Side-chain changes in a nanobody against a Caloramator alkaline shock protein

Target, alkaline shock protein from Caloramator (possibly one domain of it): METEINVNEMGQVKIAPEVISLIASMAVSEVQGVSDLTAGFTGDMLEKVGVKSPGKGIKVQLGENEVLIDVYLIVEYGVVIPELAKEVQRKVKLSVETMTGINVTQVNVHIQGVNFQKEVKDDDKLKK

Starting binder, a 113-residue nanobody: QVQLQESGGGLVQPGGSLRLSCAASGTKVRTSLLGWYRQAPGKERELVASILGDVIVNYAESVEGRFTISRDNVKNTLYLQMNSLKPEDTAMYYCRDVFRDSWGQGTQVTVSS

Predicted starting complex, target first:
């Protein structure tokens, strides 16, 4: 399935949802406090049977004049979730629109869990 | 506070090459969405090339195959290698951190015999 992004004087330009999900996943990786992208329980089972999807934890719904993106996250312990979610929405929208020109009408953020590992307290003392 | 400083512009003959640099501070080129834009006289500012992460680049059709965007994460610098320059590439070139909506001051590129 592809979405049509432009009709120009040479013809049509179409983008696969997988490209959009890859761009979105890269944008999410730039948000401080995101621990991982996850497809959730069902998505993990599909990976075990050899089905792989670029942009794990990203679902893209295609429309003629709109693209709707769902993002499924594990966040780090201690983040301020509403602020993190806003930043995810902003960066995903900016990245997809800048890289593809496609209008992103919604970015829905689903917080699936929290990473409770407390391994990062030494970060300031290890910088040289 | 994002600060971007472009350099490397100048006068060049058609068919020539230039490499533009954009030194960044207050942001890391590795973890941002970065782009080169240009504005020719009498025209609107247009995206020329953009880079997200190590893998995803995008080019305007008019420069594809001739220009290459890249970055140096150690020097925290964005580059635009411009080859096979044409008079229509004449413009003020700007680097932008798209996530921060921050622009540099621009560097002039003039392609003329």
């Amino acid at each position: 399935m592809e979405t049509e992004i432009n009709v120009n004087e040479m013809g049509q330009v179409k983008i696969a949802p997988e490209v959009i999900s890859l761009i979105a996943s890269m944008a999410v990786s730039e948000v401080q406090g995101v621990s991982d992208l996850t497809a959730g329980f069902t998505g993990d089972m599909l990976e075990k049977v050899g089905v792989k999807s670029p942009g794990k934890g990203i679902k893209v719904q295609l429309g003629e004049n709109e693209v709707l993106i769902d993002v499924y996250l594990i966040v780090e312990y201690g983040v301020v979730i509403p602020e993190l979610a806003k930043e995810v929405q902003r960066k995903v929208k900016l990245s997809v629109e800048t890289m593809t020109g496609i209008n992103v009408t919604q970015v829905n953020v689903h917080i699936q869990g929290v990473n409770f590992q407390k391994e990062v307290k030494d970060d300031d003392k290890l910088k040289k | 506070q994002v600060q971007l400083q472009e350099s490397g512009g100048g006068l060049v003959q058609p068919g020539g090459s230039l490499r533009l640099s954009c030194a960044a501070s207050g942001t890391k080129v590795r973890t941002s969405l970065l782009g080169w834009y240009r504005q020719a006289p009498g025209k609107e500012r247009e995206l020329v090339a953009s880079i997200l992460g190590d893998v995803i680049v995008n080019y305007a059709e008019s420069v594809e195959g001739r220009f290459t965007i890249s970055r140096d994460n150690v020097k925290n610098t964005l580059y635009l290698q411009m080859n096979s320059l044409k008079p229509e590439d004449t413009a003020m070139y700007y680097c932008r951190d798209v996530f921060r909506d921050s622009w540099g001051q621009g560097t002039q590129v003039t392609v003329s015999s």

Numbering is sequential along each chain and follows no antibody scheme. The site is mainly helical. One stretch of the target supplies Leu22, Ile23, Met26, Ala27 and Glu30, and another supplies Arg90, Lys91, Leu94, Ser95, Thr98, Met99 and Thr100. The nanobody meets this surface with all three CDR loops.

Structures and effects on binding alike are computed, from a model's assessment of the interface, and none is measured. Each variant is built on, and compared with, the best design so far, called the reference.

Variant 1. Per the model, G53W probably impairs recognition of the target severely. The binder's Gly53, in CDR2, only grazes the target's Met26, and with tryptophan there the complex has no reliable pose. The large ring may be hard to accommodate, or the loop may depend on glycine's backbone freedom.

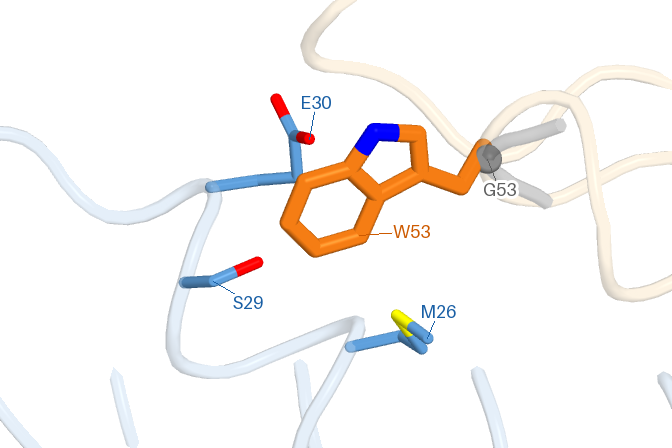
G53W near the target's Met26, Ser29 and Glu30, with the old side chain in gray, the new one in orange and target residues in blue. Throughout, dashed lines are the polar contacts of just the one model drawn; the discussion ignores those that don't recur across predictions.

Variant 2. V57W is predicted to be an affinity-reducing change. The binder's Val57, also in CDR2, makes only glancing contact with the target's Met99. The variant cannot be placed with confidence, so it is only an inference that this position has little use for bulk.

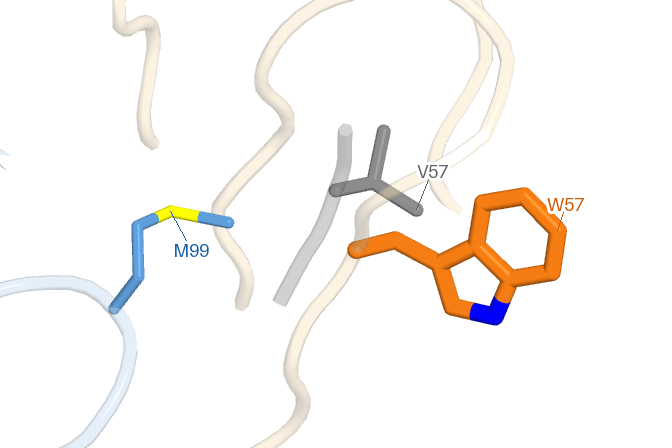
V57W beside the target's Met99.

Variant 3. If the binder is changed by F99L, it is expected to bind much less strongly. Its Phe99, in CDR3, lies against the target's Glu30 and Lys91 and hydrogen bonds through its backbone to Arg90. Leucine yields no dependable pose. Hydrophobicity alone seems insufficient here, perhaps because a flat ring better covers the aliphatic stems of the two charged residues.

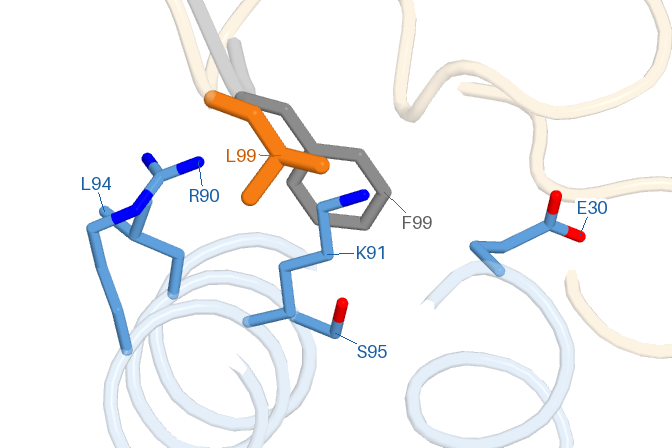
F99L laid onto the earlier design's pose, near the target's Glu30, Arg90 and Lys91.

Variant 4. The predicted effect of F99W on affinity is strongly beneficial. The binder's Trp99 keeps the phenylalanine's contacts with the target's Glu30, Lys91 and Arg90, reaches Ala27 as well, and forms a hydrogen bond to Ser95. Indole offers a broader face and an NH donor, which plausibly explains the gain. Elsewhere, the binder's Ser50 now rests against the target's Met99, and its Asn58 hydrogen bonds to the backbone of the target's Thr98. This variant becomes the reference.

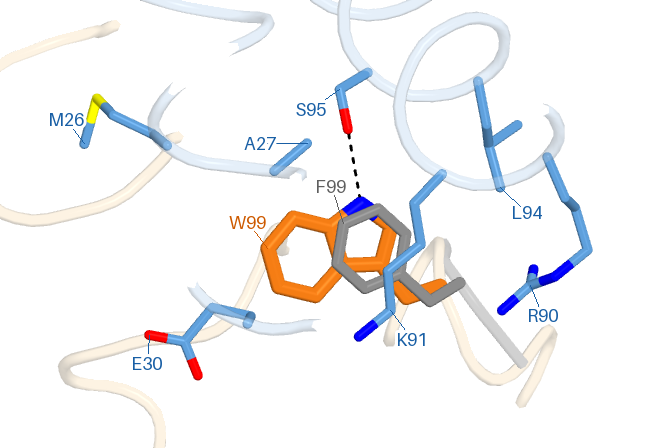
F99W among the target's Ala27, Glu30, Arg90, Lys91 and Ser95.

Variant 5. Together, L33N and L52V probably weaken recognition greatly, according to the model. The binder's Leu33, in CDR1, covers the target's Ser95, Thr98 and Met99, while its Leu52, in CDR2, covers Ile23, Met26 and Met99. No reliable pose remains. Making one leucine polar and shortening the other could erode this hydrophobic packing, but their separate effects are unknown.

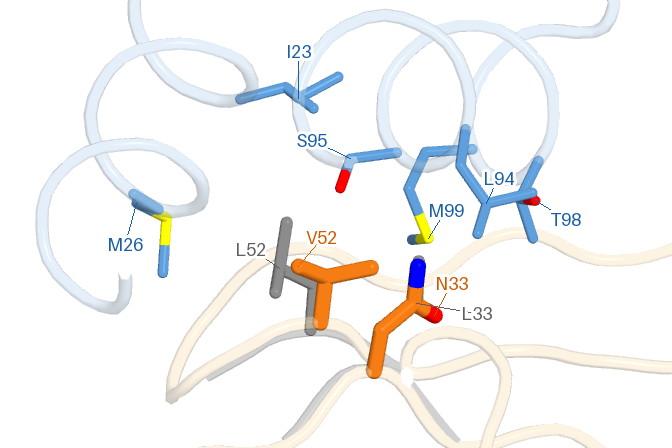
L33N and L52V laid onto the earlier design's pose, near the target's Ile23, Met26, Ser95, Thr98 and Met99.

Variant 6. In the modelled complex, S50N is roughly affinity-neutral. Asparagine at this CDR2 position sits against the target's Met99, as serine does, so a modest polar side chain appears to be tolerated. The binder's Thr31 gains packing with the target's Glu30, while its Arg100 comes close to the like-charged Lys91 of the target. The reference keeps Ser50.

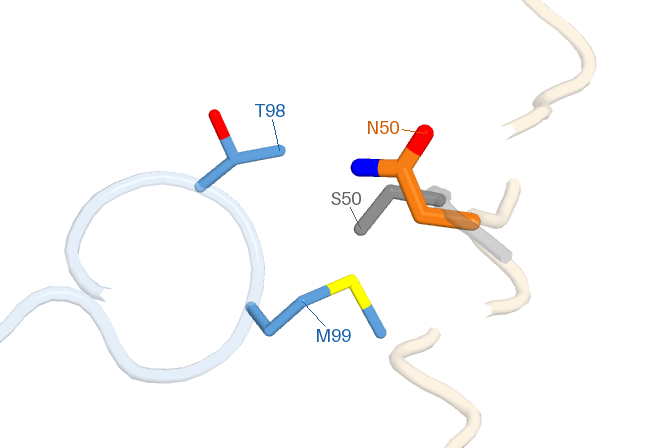
S50N beside the target's Thr98 and Met99.

Variant 7. With T31S and V98E, the binder is expected to bind far less strongly. Its CDR1 residue 31 brushes the target's Glu30 both before and after. In CDR3, the binder's Val98 packs against the target's Leu94, whereas glutamate merely skims Leu94 and Thr98. A carboxylate in place of a hydrophobic contact is a likely cost, although neither change is tested alone.

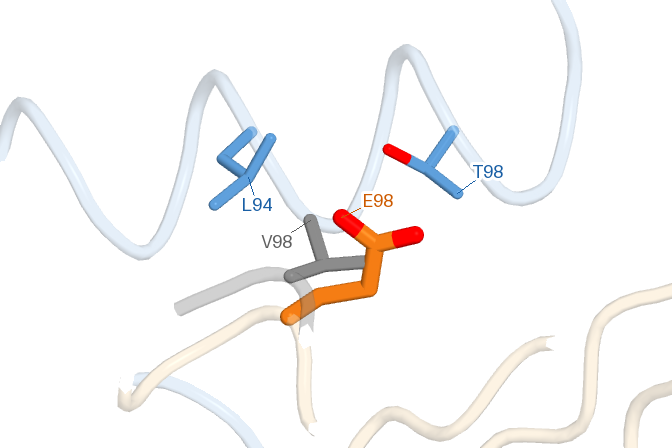
V98E beside the target's Leu94 and Thr98.

Variant 8. For L52Y, the computed effect on affinity is strongly detrimental. The binder's Leu52 nestles among the target's Ile23, Met26 and Met99, and tyrosine leaves the model without a convincing complex. A long, rigid ring with a polar tip may fit this nonpolar patch poorly.

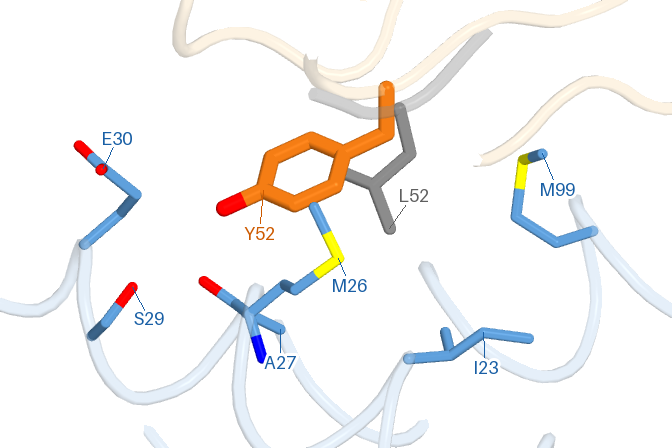
L52Y laid onto the earlier design's pose, near the target's Ile23, Met26 and Met99.

Variant 9. Per the model, G53W, now on the Trp99 background, probably impairs recognition. This time there is a pose. Where the binder's Gly53 hardly reaches the target's Met26, tryptophan packs against both Met26 and Glu30, and the binder's Val55 also meets Met26. These added contacts do not explain the loss, which may instead reflect strain in a loop deprived of its glycine.

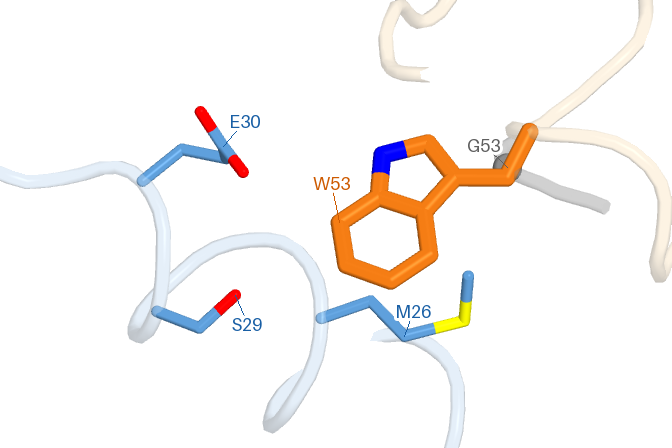
G53W near the target's Met26, Ser29 and Glu30.

Variant 10. S50L is an affinity-reducing change in the prediction. The binder's Leu50 touches the target's Thr98 in addition to Met99, but the binder's Asn58 loses its packing on Met99, and its hydrogen bond moves from the backbone of Thr98 to that of Met99. The Thr31 and Arg100 contacts of variant 6 also return. Leucine may gain its extra contact by unsettling a neighbour.

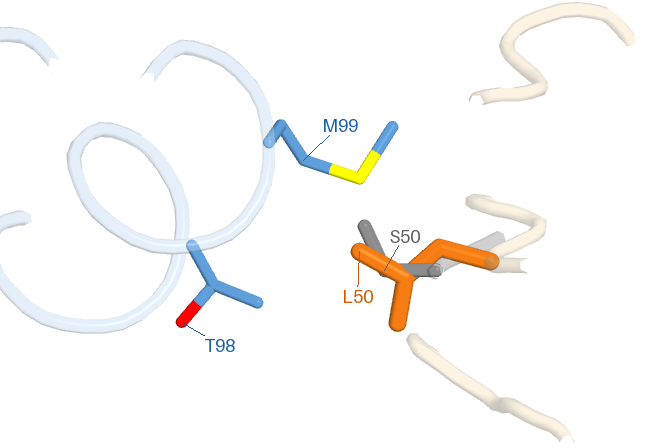
S50L beside the target's Thr98 and Met99.

Variant 11. Changed by V57T and V98I, the binder is predicted to bind more strongly. Its residue 57 still only grazes the target's Met99, and its residue 98 still packs against Leu94. The binder's Thr31 picks up packing with the target's Glu30. Isoleucine's extra carbon might improve the fit, but the contacts differ little and neither change can be credited alone. Both pass into the new reference.

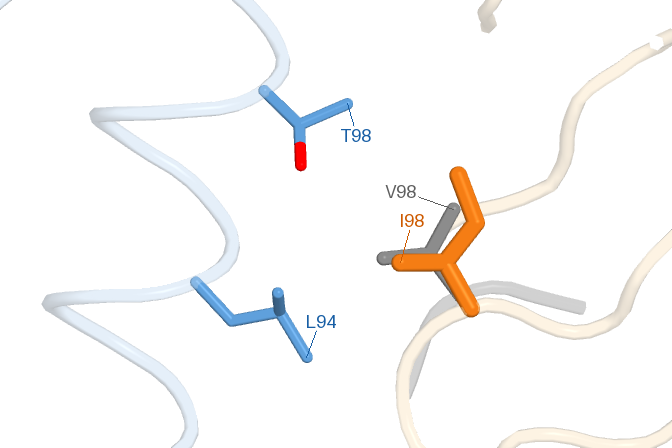
V98I beside the target's Leu94 and Thr98.

Variant 12. The expected effect of S50M on affinity is highly detrimental. The binder's Ser50 lies against the target's Met99, and with methionine no trustworthy pose emerges. Taken with the asparagine and leucine results, this suggests a confined spot that suits compact polar side chains better than larger hydrophobic ones.

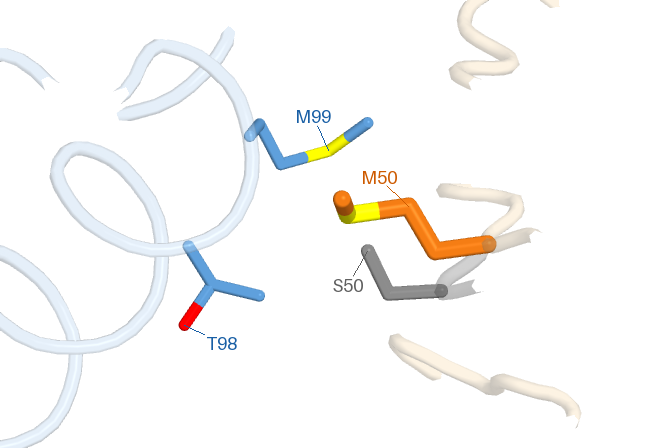
S50M beside the target's Thr98 and Met99.

Variant 13. The model indicates that T57G probably enhances recognition. The binder's residue 57 remains at the fringe of the target's Met99, but the packing around it shifts. The binder's Val55 gains the target's Leu22 and Ile23, and its framework Leu47 gains the target's Thr98. Meanwhile, the binder's Leu52 lets go of Ile23, and its Ile56 of Leu22 and Met99. Glycine may free CDR2 to settle differently, which would also fit the poor result with tryptophan here. This variant becomes the reference.

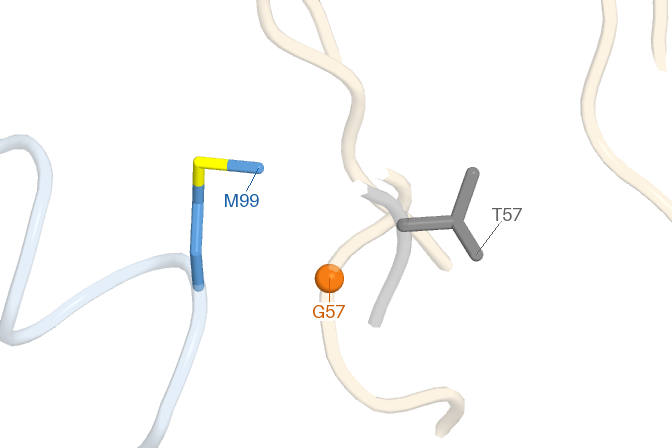
T57G near the target's Met99, with the old binder laid onto the new pose.

Variant 14. T31V is computed to be essentially affinity-neutral. Valine packs against the target's Glu30 just as the binder's Thr31 does. The two side chains have similar shapes, so the hydroxyl seems to contribute little. The reference is unchanged.

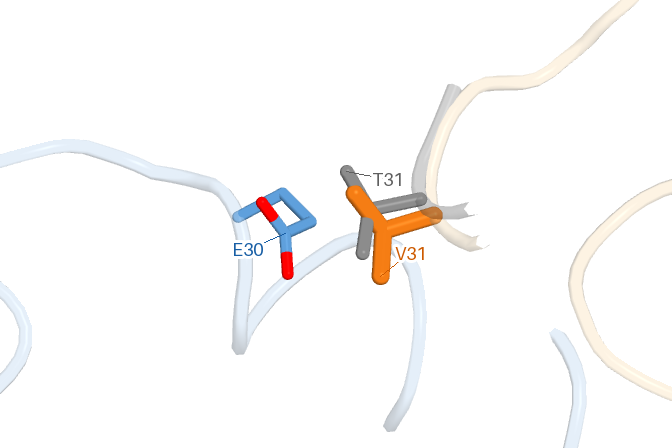
T31V beside the target's Glu30.

Variant 15. With T31K, the binder is expected to bind about as strongly as before. Its Lys31 takes over threonine's packing against the target's Glu30, but no salt bridge appears despite the opposite charges. Exposure to solvent may explain why the position is so permissive. Thr31 stays in the reference.

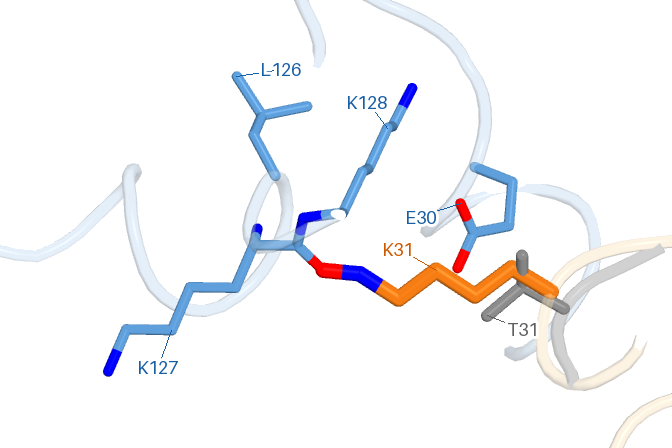
T31K with the target's Glu30, Leu126, Lys127 and Lys128.

Variant 16. The modelled effect of W99S on affinity is severely detrimental. The binder's Ser99 keeps the backbone hydrogen bond to the target's Arg90 and makes a new hydrogen bond to Glu30. However, the ring's packing on Ala27, Glu30 and Lys91 disappears, along with the bond to Ser95, and the binder's Thr31 slips off Glu30. One new polar contact apparently cannot replace the aromatic surface.

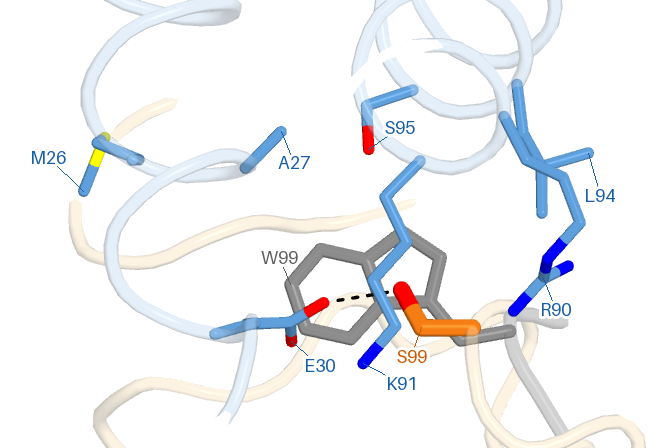
W99S among the target's Ala27, Glu30, Arg90, Lys91 and Ser95.

Variant 17. Per the model, I98L probably leaves recognition intact. The binder's Leu98 keeps isoleucine's contact with the target's Leu94 and adds the target's Thr98, while the binder's Leu33 also reaches Leu94. The extra contacts bring no clear advantage, suggesting that either aliphatic shape serves. The reference keeps Ile98.

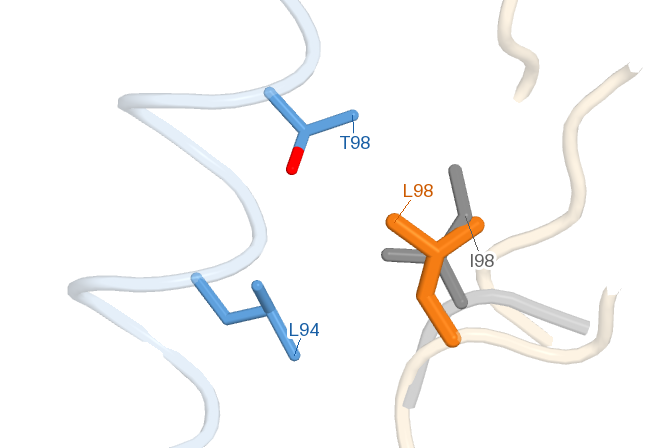
I98L beside the target's Leu94 and Thr98.

The best design overall is variant 13, which differs from the start by V57G, V98I and F99W. Its interface is modelled with confidence, and it is predicted to bind far better than the starting nanobody.

Final binder: QVQLQESGGGLVQPGGSLRLSCAASGTKVRTSLLGWYRQAPGKERELVASILGDVIGNYAESVEGRFTISRDNVKNTLYLQMNSLKPEDTAMYYCRDIWRDSWGQGTQVTVSS

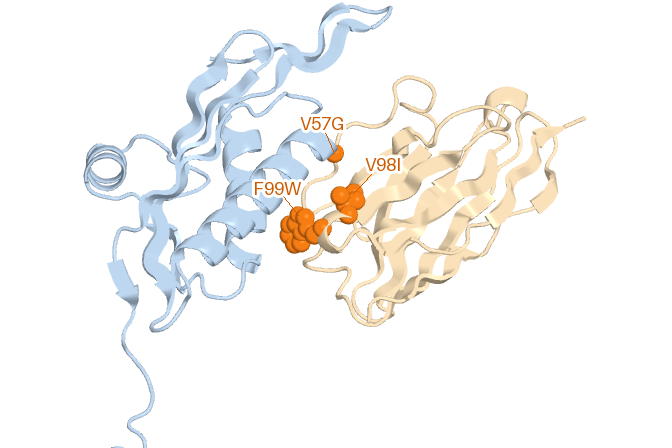
The whole final complex, with the target in pale blue, the binder in pale orange and the side chains that differ from the start as orange spheres.

Against this target, the predictions favor a large aromatic anchor at binder position 99. Tryptophan does best, spanning the target's Ala27, Glu30 and Lys91 and hydrogen bonding to Ser95 and Arg90. Next to it, binder position 98 is well served by isoleucine or leucine against the target's Leu94.

Aliphatic side chains carry much of the remaining modelled interface. The binder's Leu33, Leu52 and Val55 surround the target's Met99, with Leu52 and Val55 also on Met26, Val55 extending to Leu22 and Ile23, and Leu47 on the target's Thr98. The binder's Asn58 adds hydrogen bonds to the backbone of the target's Met99 and Thr100. Within CDR2, the predictions favor glycine at 53 and 57 and serine or asparagine at 50, while CDR1 position 31 accepts threonine, valine or lysine.

They disfavor leucine or serine at binder position 99, tryptophan at 53 or 57, tyrosine at 52, and leucine or methionine at 50. Glutamate at 98, asparagine at 33 and valine at 52 are also suspect, though each is seen only alongside another change.